Nanobody design against HypA

Target, the hydrogenase maturation factor HypA from Acidobacteriaceae: MHEVGIANAILEAAQTEVARLAGTRLTRVGVRIGVLSGVDIDALEFALAALRKGTELEKIDVELQKCPRRNRCAKCGCEFETDLYSEPCPSCANEQVQLIGGEELELAFVEVDEA

Starting nanobody, numbered sequentially along the chain: QVQLQESGGGLVQAGGSLRLSCAASGRQIDDTVVGWFRQAPGKEREFVAAVHMRKARRYNADSVKGRFTISRDNAKNTVSLQMNSLKPEDTAVYYCAAIETTVRTIHHGQYWGQGTQVTVSS

Backbone model:
């Protein structure tokens, strides 16, 4: 399952960030996941829970932030959310739009406690 | 609040079949992915198969694709794993896991069974 590899990469990135903060313990992780990333959220949640079982990370909170498709109009610069179908700028009707959001797969934040 | 009980493990010869069952008690697990992991001595835990209880979407590891079939029975609050064409490499303790799925970020119910041994002899 593809999401197992993604989950492992997320947890490794979070632990690397916490290791830079002496005397702290990871309590919460946030992850941004675009609707165009191809990631199955339910599968990712399952994988994240399974990889944490029996480890020091078992009790952390994990927040998955679903990110919509976003476009920017090439003519007027308007930024807007859109469905996956072609859609002109809602402000000026220009059909030339640039994808600026929806492909995210990244660590958004870590939260820590004093160890 | 939810307890998982695995059954159906045992000893079987290579090429044989077994059917594992995972029964959930306590409450209904509709918004939940339920599946199986396995672990052999000295090896890392390996994903096997899972199913979303409401959506019926199934997930399979490449190593078992075509040989293992996961199924759900919402009325019995049960997930089953049909294991065909078993190989010695499938020998492991098989653990059932149930992970509640939500868009919410704070806490998900996570439940694990105690494991059932599957041994495939050559």
């Amino acid at each position: 399952m593809h999401e197992v590899g993604i989950a492992n990469a997320i947890l490794e990135a979070a632990q690397t960030e916490v290791a830079r903060l002496a005397g702290t313990r990871l309590t919460r992780v946030g992850v941004r996941i675009g609707v165009l990333s191809g990631v199955d959220i339910d599968a990712l949640e399952f994988a994240l829970a399974a990889l944490r079982k029996g480890t020091e990370l078992e009790k952390i909170d994990v927040e998955l932030q679903k990110c919509p498709r976003r476009n920017r109009c090439a003519k007027c610069g308007c930024e807007f959310e859109t469905d996956l179908y072609s859609e002109p700028c809602p402000s000026c009707a220009n059909e030339q739009v640039q994808l600026i959001g929806g492909e995210e797969l990244e660590l958004a934040f870590v939260e820590v406690d004093e160890a | 609040q939810v307890q998982l009980q695995e059954s159906g493990g045992g000893l079987v010869q290579a090429g044989g079949s077994l059917r594992l069952s995972c029964a959930a008690s306590g409450r209904q697990i509709d918004d939940t992915v339920v599946g199986w992991f396995r672990q052999a001595p000295g090896k890392e835990r390996e994903f096997v198969a899972a199913v979303h209880m409401r959506k019926a979407r199934r997930y399979n590891a490449d190593s078992v694709k075509g040989r293992f079939t996961i199924s759900r029975d919402n009325a019995k609050n049960t997930v089953s794993l049909q294991m065909n064409s078993l190989k010695p490499e499938d020998t492991a303790v098989y653990y059932c896991a149930a992970i509640e799925t939500t868009v919410r970020t704070i806490h998900h119910g996570q439940y694990w069974g105690q494991g059932t041994q599957v041994t495939v002899s050559s």

All structures and outcomes here are computed predictions, and none has been tested by experiment.

Variant 1. Tyr59→Arg changes a CDR2 residue of the binder that packs against the target's Met1, Asp40 and Ala43 and hydrogen-bonds to Asp40. The result is a large predicted loss, and the starting design remains the incumbent. No reliable binding pose emerges. Arginine could in principle pair with Asp40, but the site probably needs the flat surface of an aromatic ring.

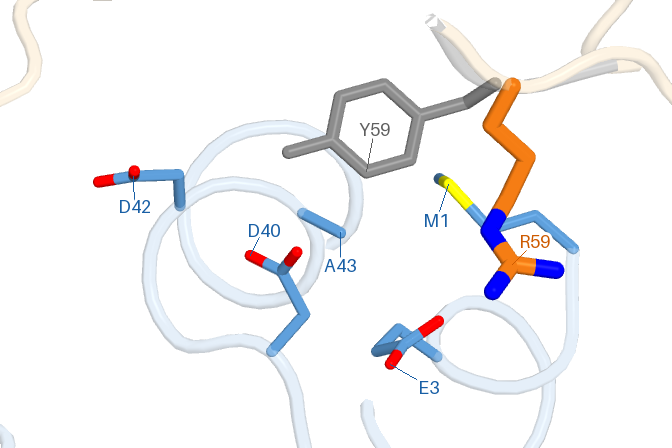
Tyr59→Arg laid onto the earlier pose, with the old side chain in gray, the new one in orange and the target's Met1, Asp40 and Ala43 among the residues in blue. The close-ups each come from a single predicted structure, whose polar contacts are dashed; only those that persist from model to model count as bonds in the text.

Variant 2. Gln110→Ile replaces a CDR3 residue that rests on Ala49 in a target helix. The modelled interface deteriorates, so Gln110 stays. The variant cannot be placed with confidence, which leaves the cause unclear. A hydrophobic side chain looks suitable beside alanine, but isoleucine branches close to the backbone and may fit less easily than glutamine.

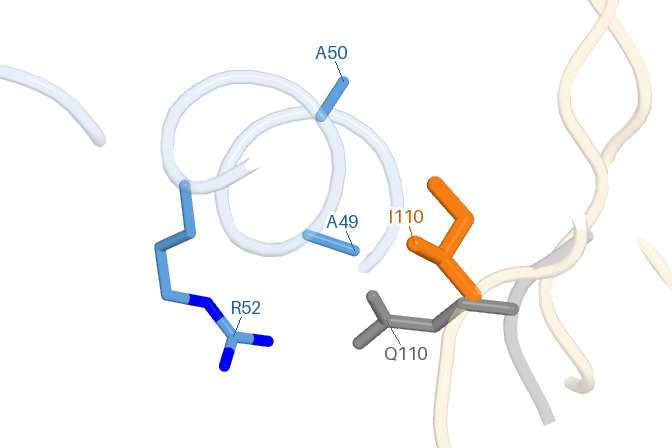
Gln110→Ile near the target's Ala49, Ala50 and Arg52.

Variant 3. Ile106→Phe enlarges a CDR3 residue that only grazes the target's Arg28 and Asp61. The prediction is essentially unchanged, and the incumbent stands. Phenylalanine packs against Glu63 and Leu64, further along the target strand that holds Asp61, but this new contact apparently brings no net benefit.

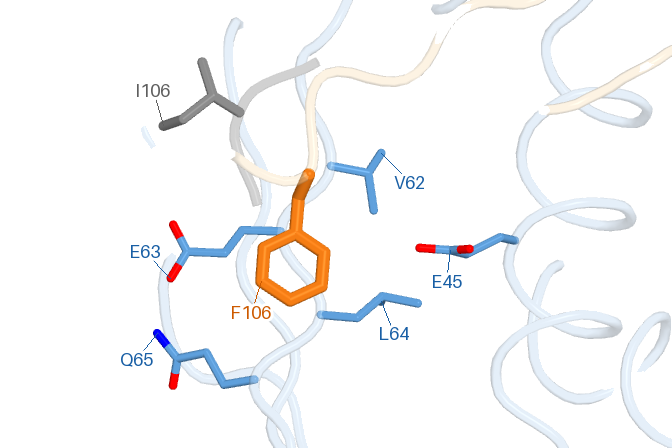
Ile106→Phe, with the old binder laid onto the new pose, near the target's Val62, Glu63 and Leu64.

Variant 4. Lys55→Arg and Tyr59→Trp both fall in CDR2. The lysine forms a salt bridge with the target's Asp42, while the tyrosine covers Met1, Asp40 and Ala43 and hydrogen-bonds to Asp40. Together they give a predicted gain, and this variant becomes the incumbent. Arg55 bridges both Asp40 and Asp42, and Trp59 keeps the packing without the hydrogen bond. Elsewhere in the binder, His52 gains a hydrogen bond to Asp42 and Arg57 packs against Asp40, while Thr102 loses its backbone hydrogen bond to Glu45. Arginine's broad charged tip and tryptophan's larger ring could each help, but their contributions cannot be separated.

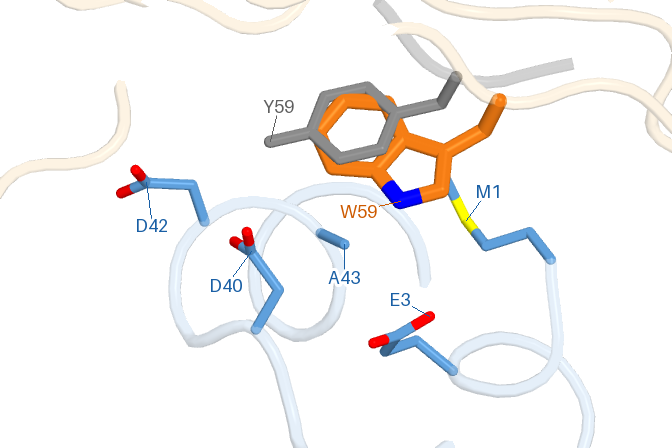
Tyr59→Trp near the target's Met1, Asp40 and Ala43.

Variant 5. Arg54→Gly and Arg55→Thr replace neighbouring CDR2 arginines. The first has no lasting contact with the target, and the second pairs with Asp40 and Asp42. The modelled interface deteriorates sharply, and both arginines are kept. Neither new residue holds a contact. The binder also loses the His52 hydrogen bond to Asp42 and the packing of Trp59 on Asp40. The missing salt bridges are the likeliest cause, although glycine may also loosen the loop.

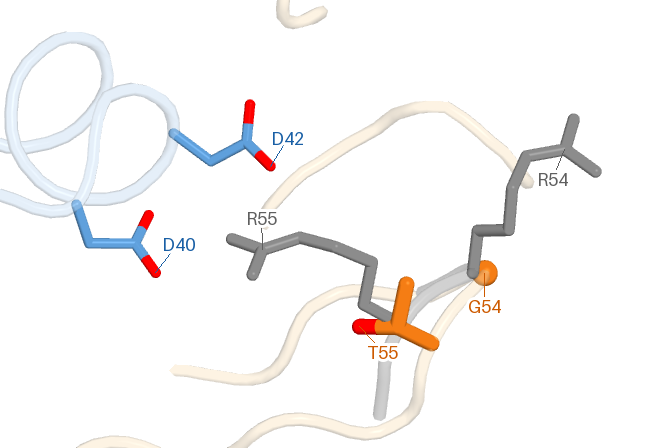
Arg54→Gly and Arg55→Thr near the target's Asp40 and Asp42.

Variant 6. Ile99→Leu swaps one isomer for another in CDR3, where isoleucine lies against Phe46 and Ala49 of the target helix. A large predicted loss follows, so Ile99 stays. Leucine touches the same two residues and Glu45 as well, so the contacts do not explain the result. Moving the side chain's branch point may disturb the fit or the shape of the loop.

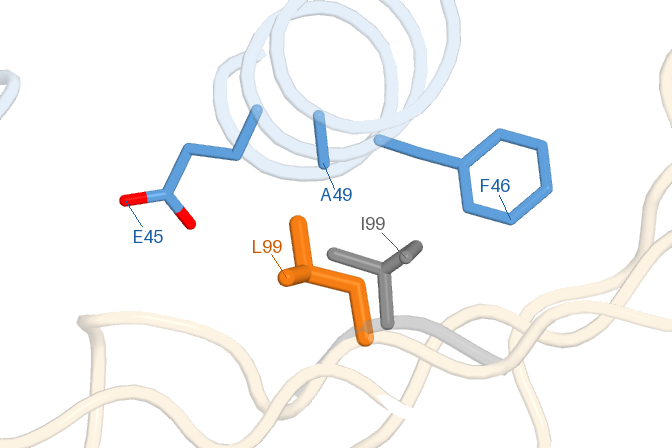
Ile99→Leu beside the target's Glu45, Phe46 and Ala49.

Variant 7. Arg55→Ser puts a small polar residue in place of the binder arginine that bridges the target's Asp40 and Asp42. This is a predicted loss, and the incumbent is unchanged. Serine makes no persistent contact, presumably because it has neither the reach nor the charge to engage the two carboxylates.

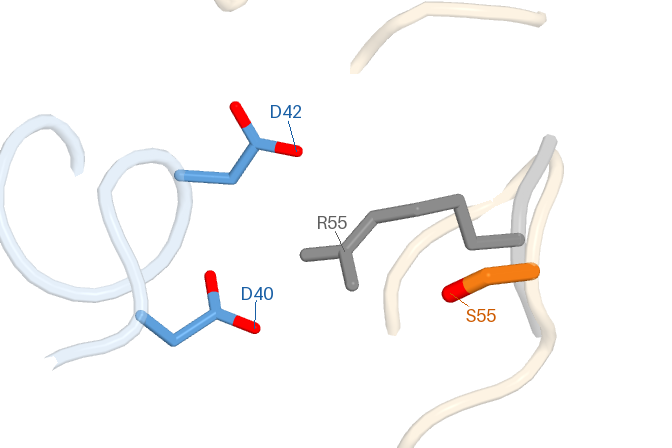
Arg55→Ser near the target's Asp40 and Asp42.

Variant 8. Ala50→Phe enlarges a binder residue in CDR2 that packs against the target's Phe46. The modelled interface deteriorates severely, and the alanine is retained. No convincing pose is found. Two aromatic rings can pack well, but the binder's Val33, Phe37, Phe47 and Ile99 already surround Phe46, probably leaving no room for another.

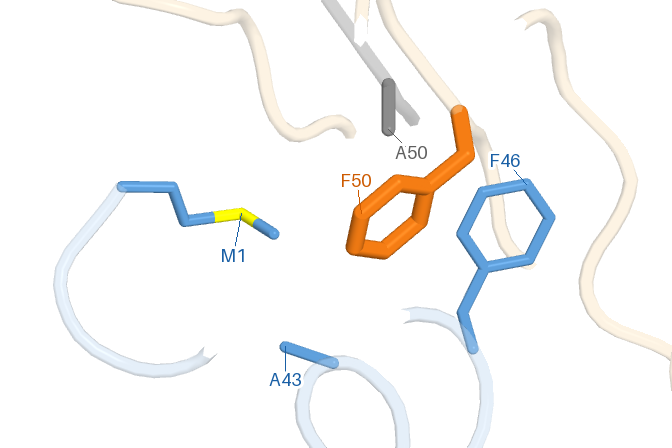
The binder's Ala50→Phe near the target's Met1, Ala43 and Phe46.

Variant 9. Arg55→Tyr exchanges the CDR2 arginine paired with the target's Asp40 and Asp42 for an aromatic residue. The predicted loss is large, and Arg55 stays. Tyrosine is long and can donate a hydrogen bond, yet it settles on no target residue. Size and a hydroxyl group appear unable to stand in for positive charge.

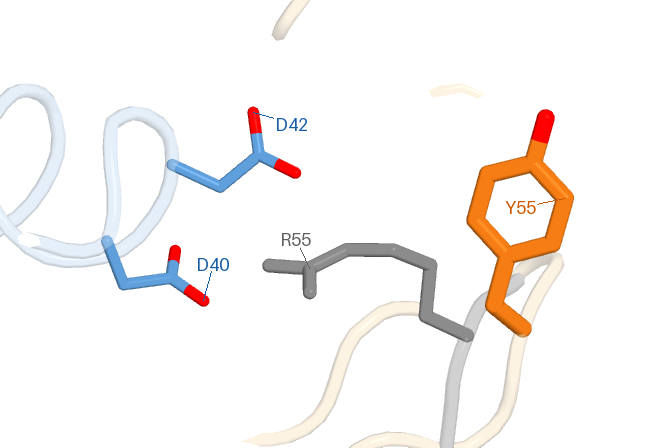
Arg55→Tyr near the target's Asp40 and Asp42.

Variant 10. Arg55→Val places a short hydrophobic side chain at the same binder position, opposite the target's Asp40 and Asp42. The incumbent holds, as the modelled interface deteriorates markedly. The pose becomes uncertain. Like threonine, serine and tyrosine, valine is uncharged, which supports the inference that this acidic patch needs a cation.

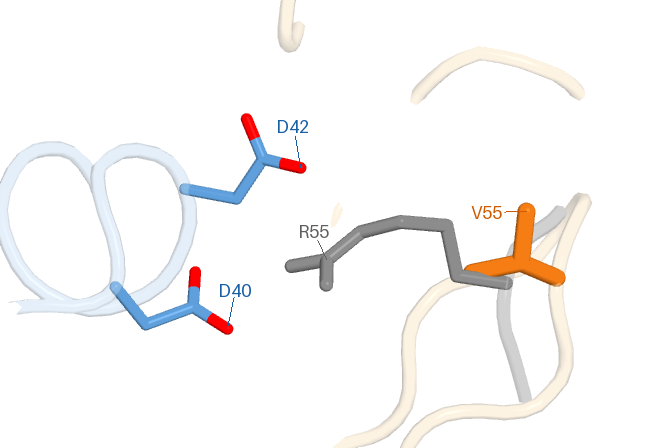
Arg55→Val near the target's Asp40 and Asp42.

Variant 11. Gly35→Asp adds a side chain at a CDR1 position that just brushes the target's Phe46. It brings a large predicted loss and is dropped. The variant has no dependable pose. Aspartate would probably crowd the hydrophobic cluster around Phe46 and bury a charge without a partner.

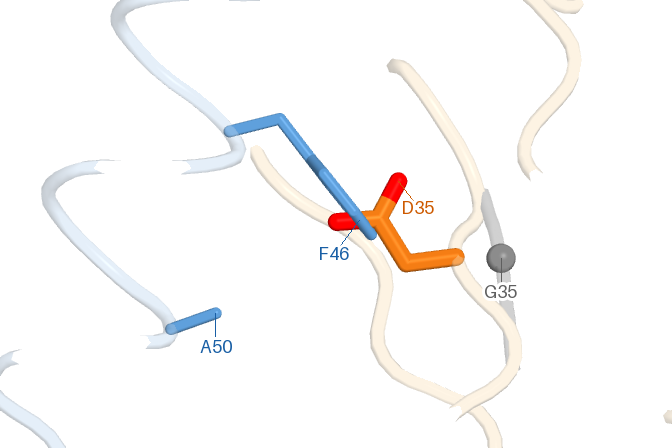
Gly35→Asp laid onto the earlier pose, near the target's Phe46 and Ala50.

Variant 12. Trp59→Tyr restores the original CDR2 residue over the target's Met1, Asp40 and Ala43, and Gln110→Val changes the CDR3 residue resting on Ala49. The modelled interface deteriorates greatly, and neither edit is kept. There is no confident placement from which to read contacts. Tyr59 is compatible with the starting pose, and valine branches like the isoleucine of variant 2, so Val110 is a plausible suspect. Giving up tryptophan may also contribute.

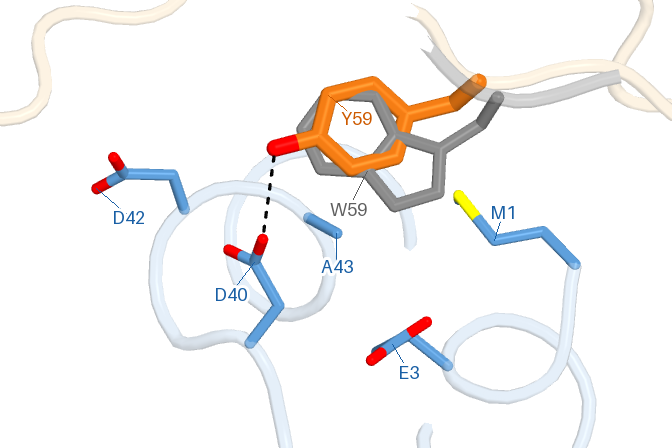
Trp59→Tyr near the target's Met1, Asp40 and Ala43.

Variant 13. Val103→Tyr alters a CDR3 residue that has no consistent contact with the target. The modelled interface improves, and this variant takes over as the incumbent, carrying Arg55 and Trp59 with it. Tyr103 packs against the target's Ile41 and Leu64 and hydrogen-bonds to Asp42. It also makes a backbone hydrogen bond to Glu45 and a backbone-to-backbone one with Leu64. Nearby, the binder's Thr102 gains two hydrogen bonds to Glu45, one through the backbone, and Ile99 now packs against that glutamate. Tyrosine seems to anchor CDR3 between the target's helix and strand, with its ring suiting the hydrophobic pair and its hydroxyl suiting the aspartate.

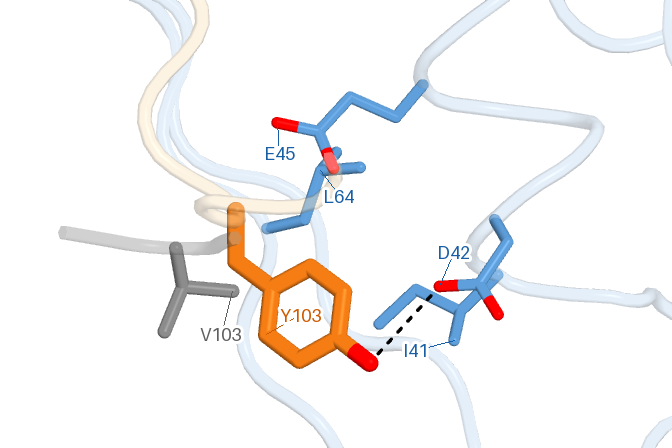
Val103→Tyr among the target's Ile41, Asp42, Glu45 and Leu64.

Variant 14. Ala50→Thr changes the binder's CDR2 alanine against the target's Phe46, and Ile106→Ser changes a CDR3 residue that now packs on Asp61. The pair produces a large predicted loss and is set aside. Thr50 still meets Phe46, while Ser106 only skims Ile60 and Asp61. The binder's Ala97 and Trp112 gain packing on Phe46 and Ala49, respectively. However, Arg55 loses its salt bridge to Asp40, and hydrogen bonds from Thr102 to Glu45 and from Tyr103 to Asp42 disappear. Extra bulk at position 50 may shift the binder, but reduced packing at 106 could matter too.

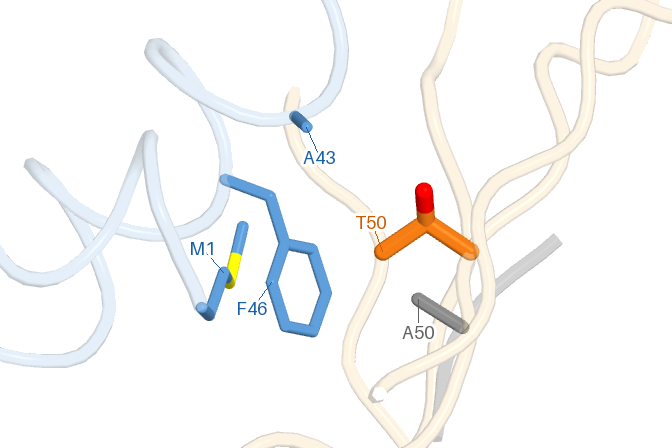
The binder's Ala50→Thr near the target's Met1, Ala43 and Phe46.

Variant 15. Thr102→Met and Tyr103→Pro are adjacent in CDR3. The threonine hydrogen-bonds to the target's Glu45, and the tyrosine engages Ile41, Asp42, Glu45 and Leu64. The outcome is a predicted loss, leaving the incumbent in place. Met102 packs against Glu45 and keeps only the backbone hydrogen bond, and Pro103 makes no stable contact. The binder's Ala97 gains packing on Phe46, but Ile99 leaves Glu45. Arg104 loses its salt bridge to Asp61, along with its proximity to the like-charged Arg28. Proline has no aromatic ring, hydroxyl or backbone NH, so it probably undoes the anchor, though methionine may share responsibility.

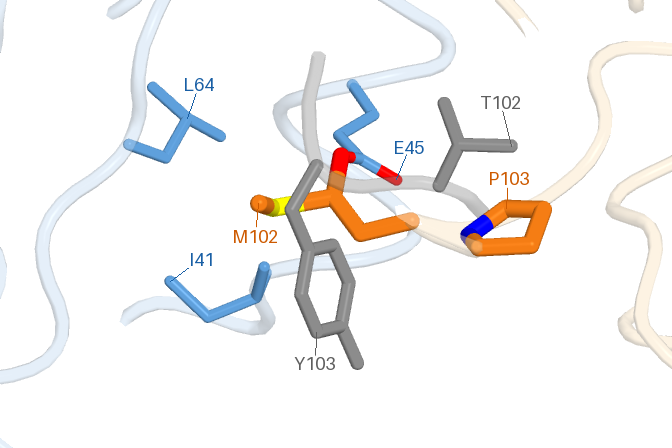
Thr102→Met and Tyr103→Pro, with the old binder laid onto the new pose, near the target's Ile41, Glu45 and Leu64.

Variant 16. Arg57→Met replaces a CDR2 residue that packs against the target's Asp40 and forms a salt bridge with it. Thr101→Asn replaces a CDR3 residue that packs against Asp42. The modelled interface deteriorates, and neither edit is carried forward. Met57 hardly reaches Asp40, while Asn101 keeps its packing and adds a hydrogen bond to Asp42. The binder's Arg104 also gains a salt bridge to Asp42, and Thr102 packs against Glu45. Tyr103, however, loses its packing on Leu64 and its backbone hydrogen bonds with Glu45 and Leu64. The lost charge pair and the loosened anchor may together outweigh the new contacts.

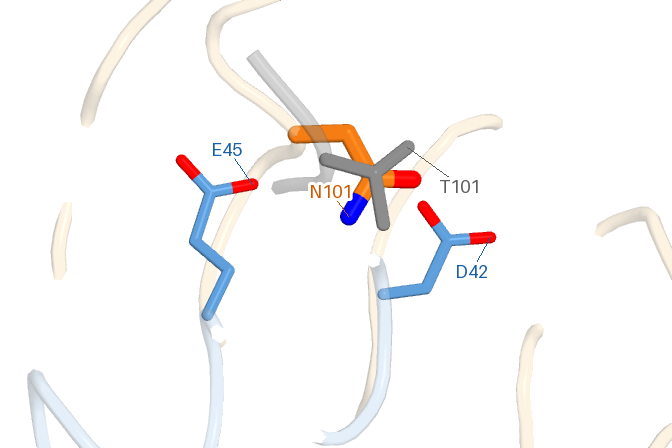
Thr101→Asn beside the target's Asp42 and Glu45.

The best design overall is variant 13, which carries Lys55→Arg, Tyr59→Trp and Val103→Tyr. It is a large predicted gain over the start, and its interface is modelled with moderate confidence.

Final nanobody: QVQLQESGGGLVQAGGSLRLSCAASGRQIDDTVVGWFRQAPGKEREFVAAVHMRRARRWNADSVKGRFTISRDNAKNTVSLQMNSLKPEDTAVYYCAAIETTYRTIHHGQYWGQGTQVTVSS

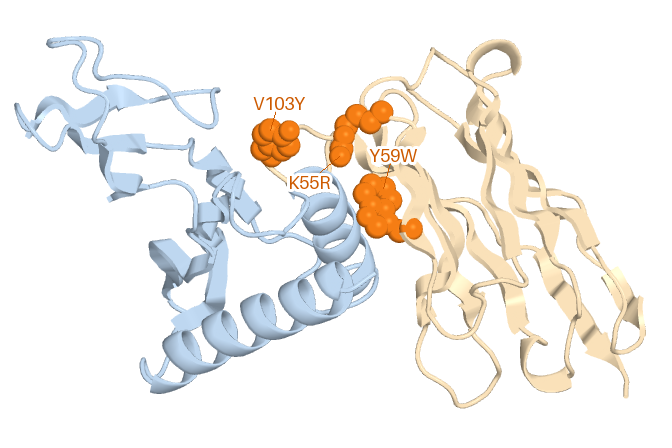
The final complex, with the target in pale blue, the binder in pale orange and the side chains that differ from the start as orange spheres.

The predictions favor a binder that wraps the target helix around Phe46 in closely fitted hydrophobic side chains. The binder's Val33, Phe37, Phe47, Ala50 and Ile99 do this, while framework Arg45 and Trp112 meet the target's Ala50 and Lys53. At the acidic Asp40 and Asp42, they favor positive charge, most clearly at binder position 55 and probably at 57, with an aromatic ring at 59 covering Met1 and Ala43. In CDR3, they favor tyrosine at 103 to link the target's Ile41 and Asp42 with Leu64. Thr102 accompanies it by bonding to Glu45, and Arg104 and Thr105 engage the target strand at Asp61 and Val62.

The predictions argue against uncharged residues at binder position 55, arginine at 59, and added bulk or charge at 35 and 50. They also disfavor leucine at 99, side chains that branch near the backbone at 110, and changes that loosen the hold of Tyr103.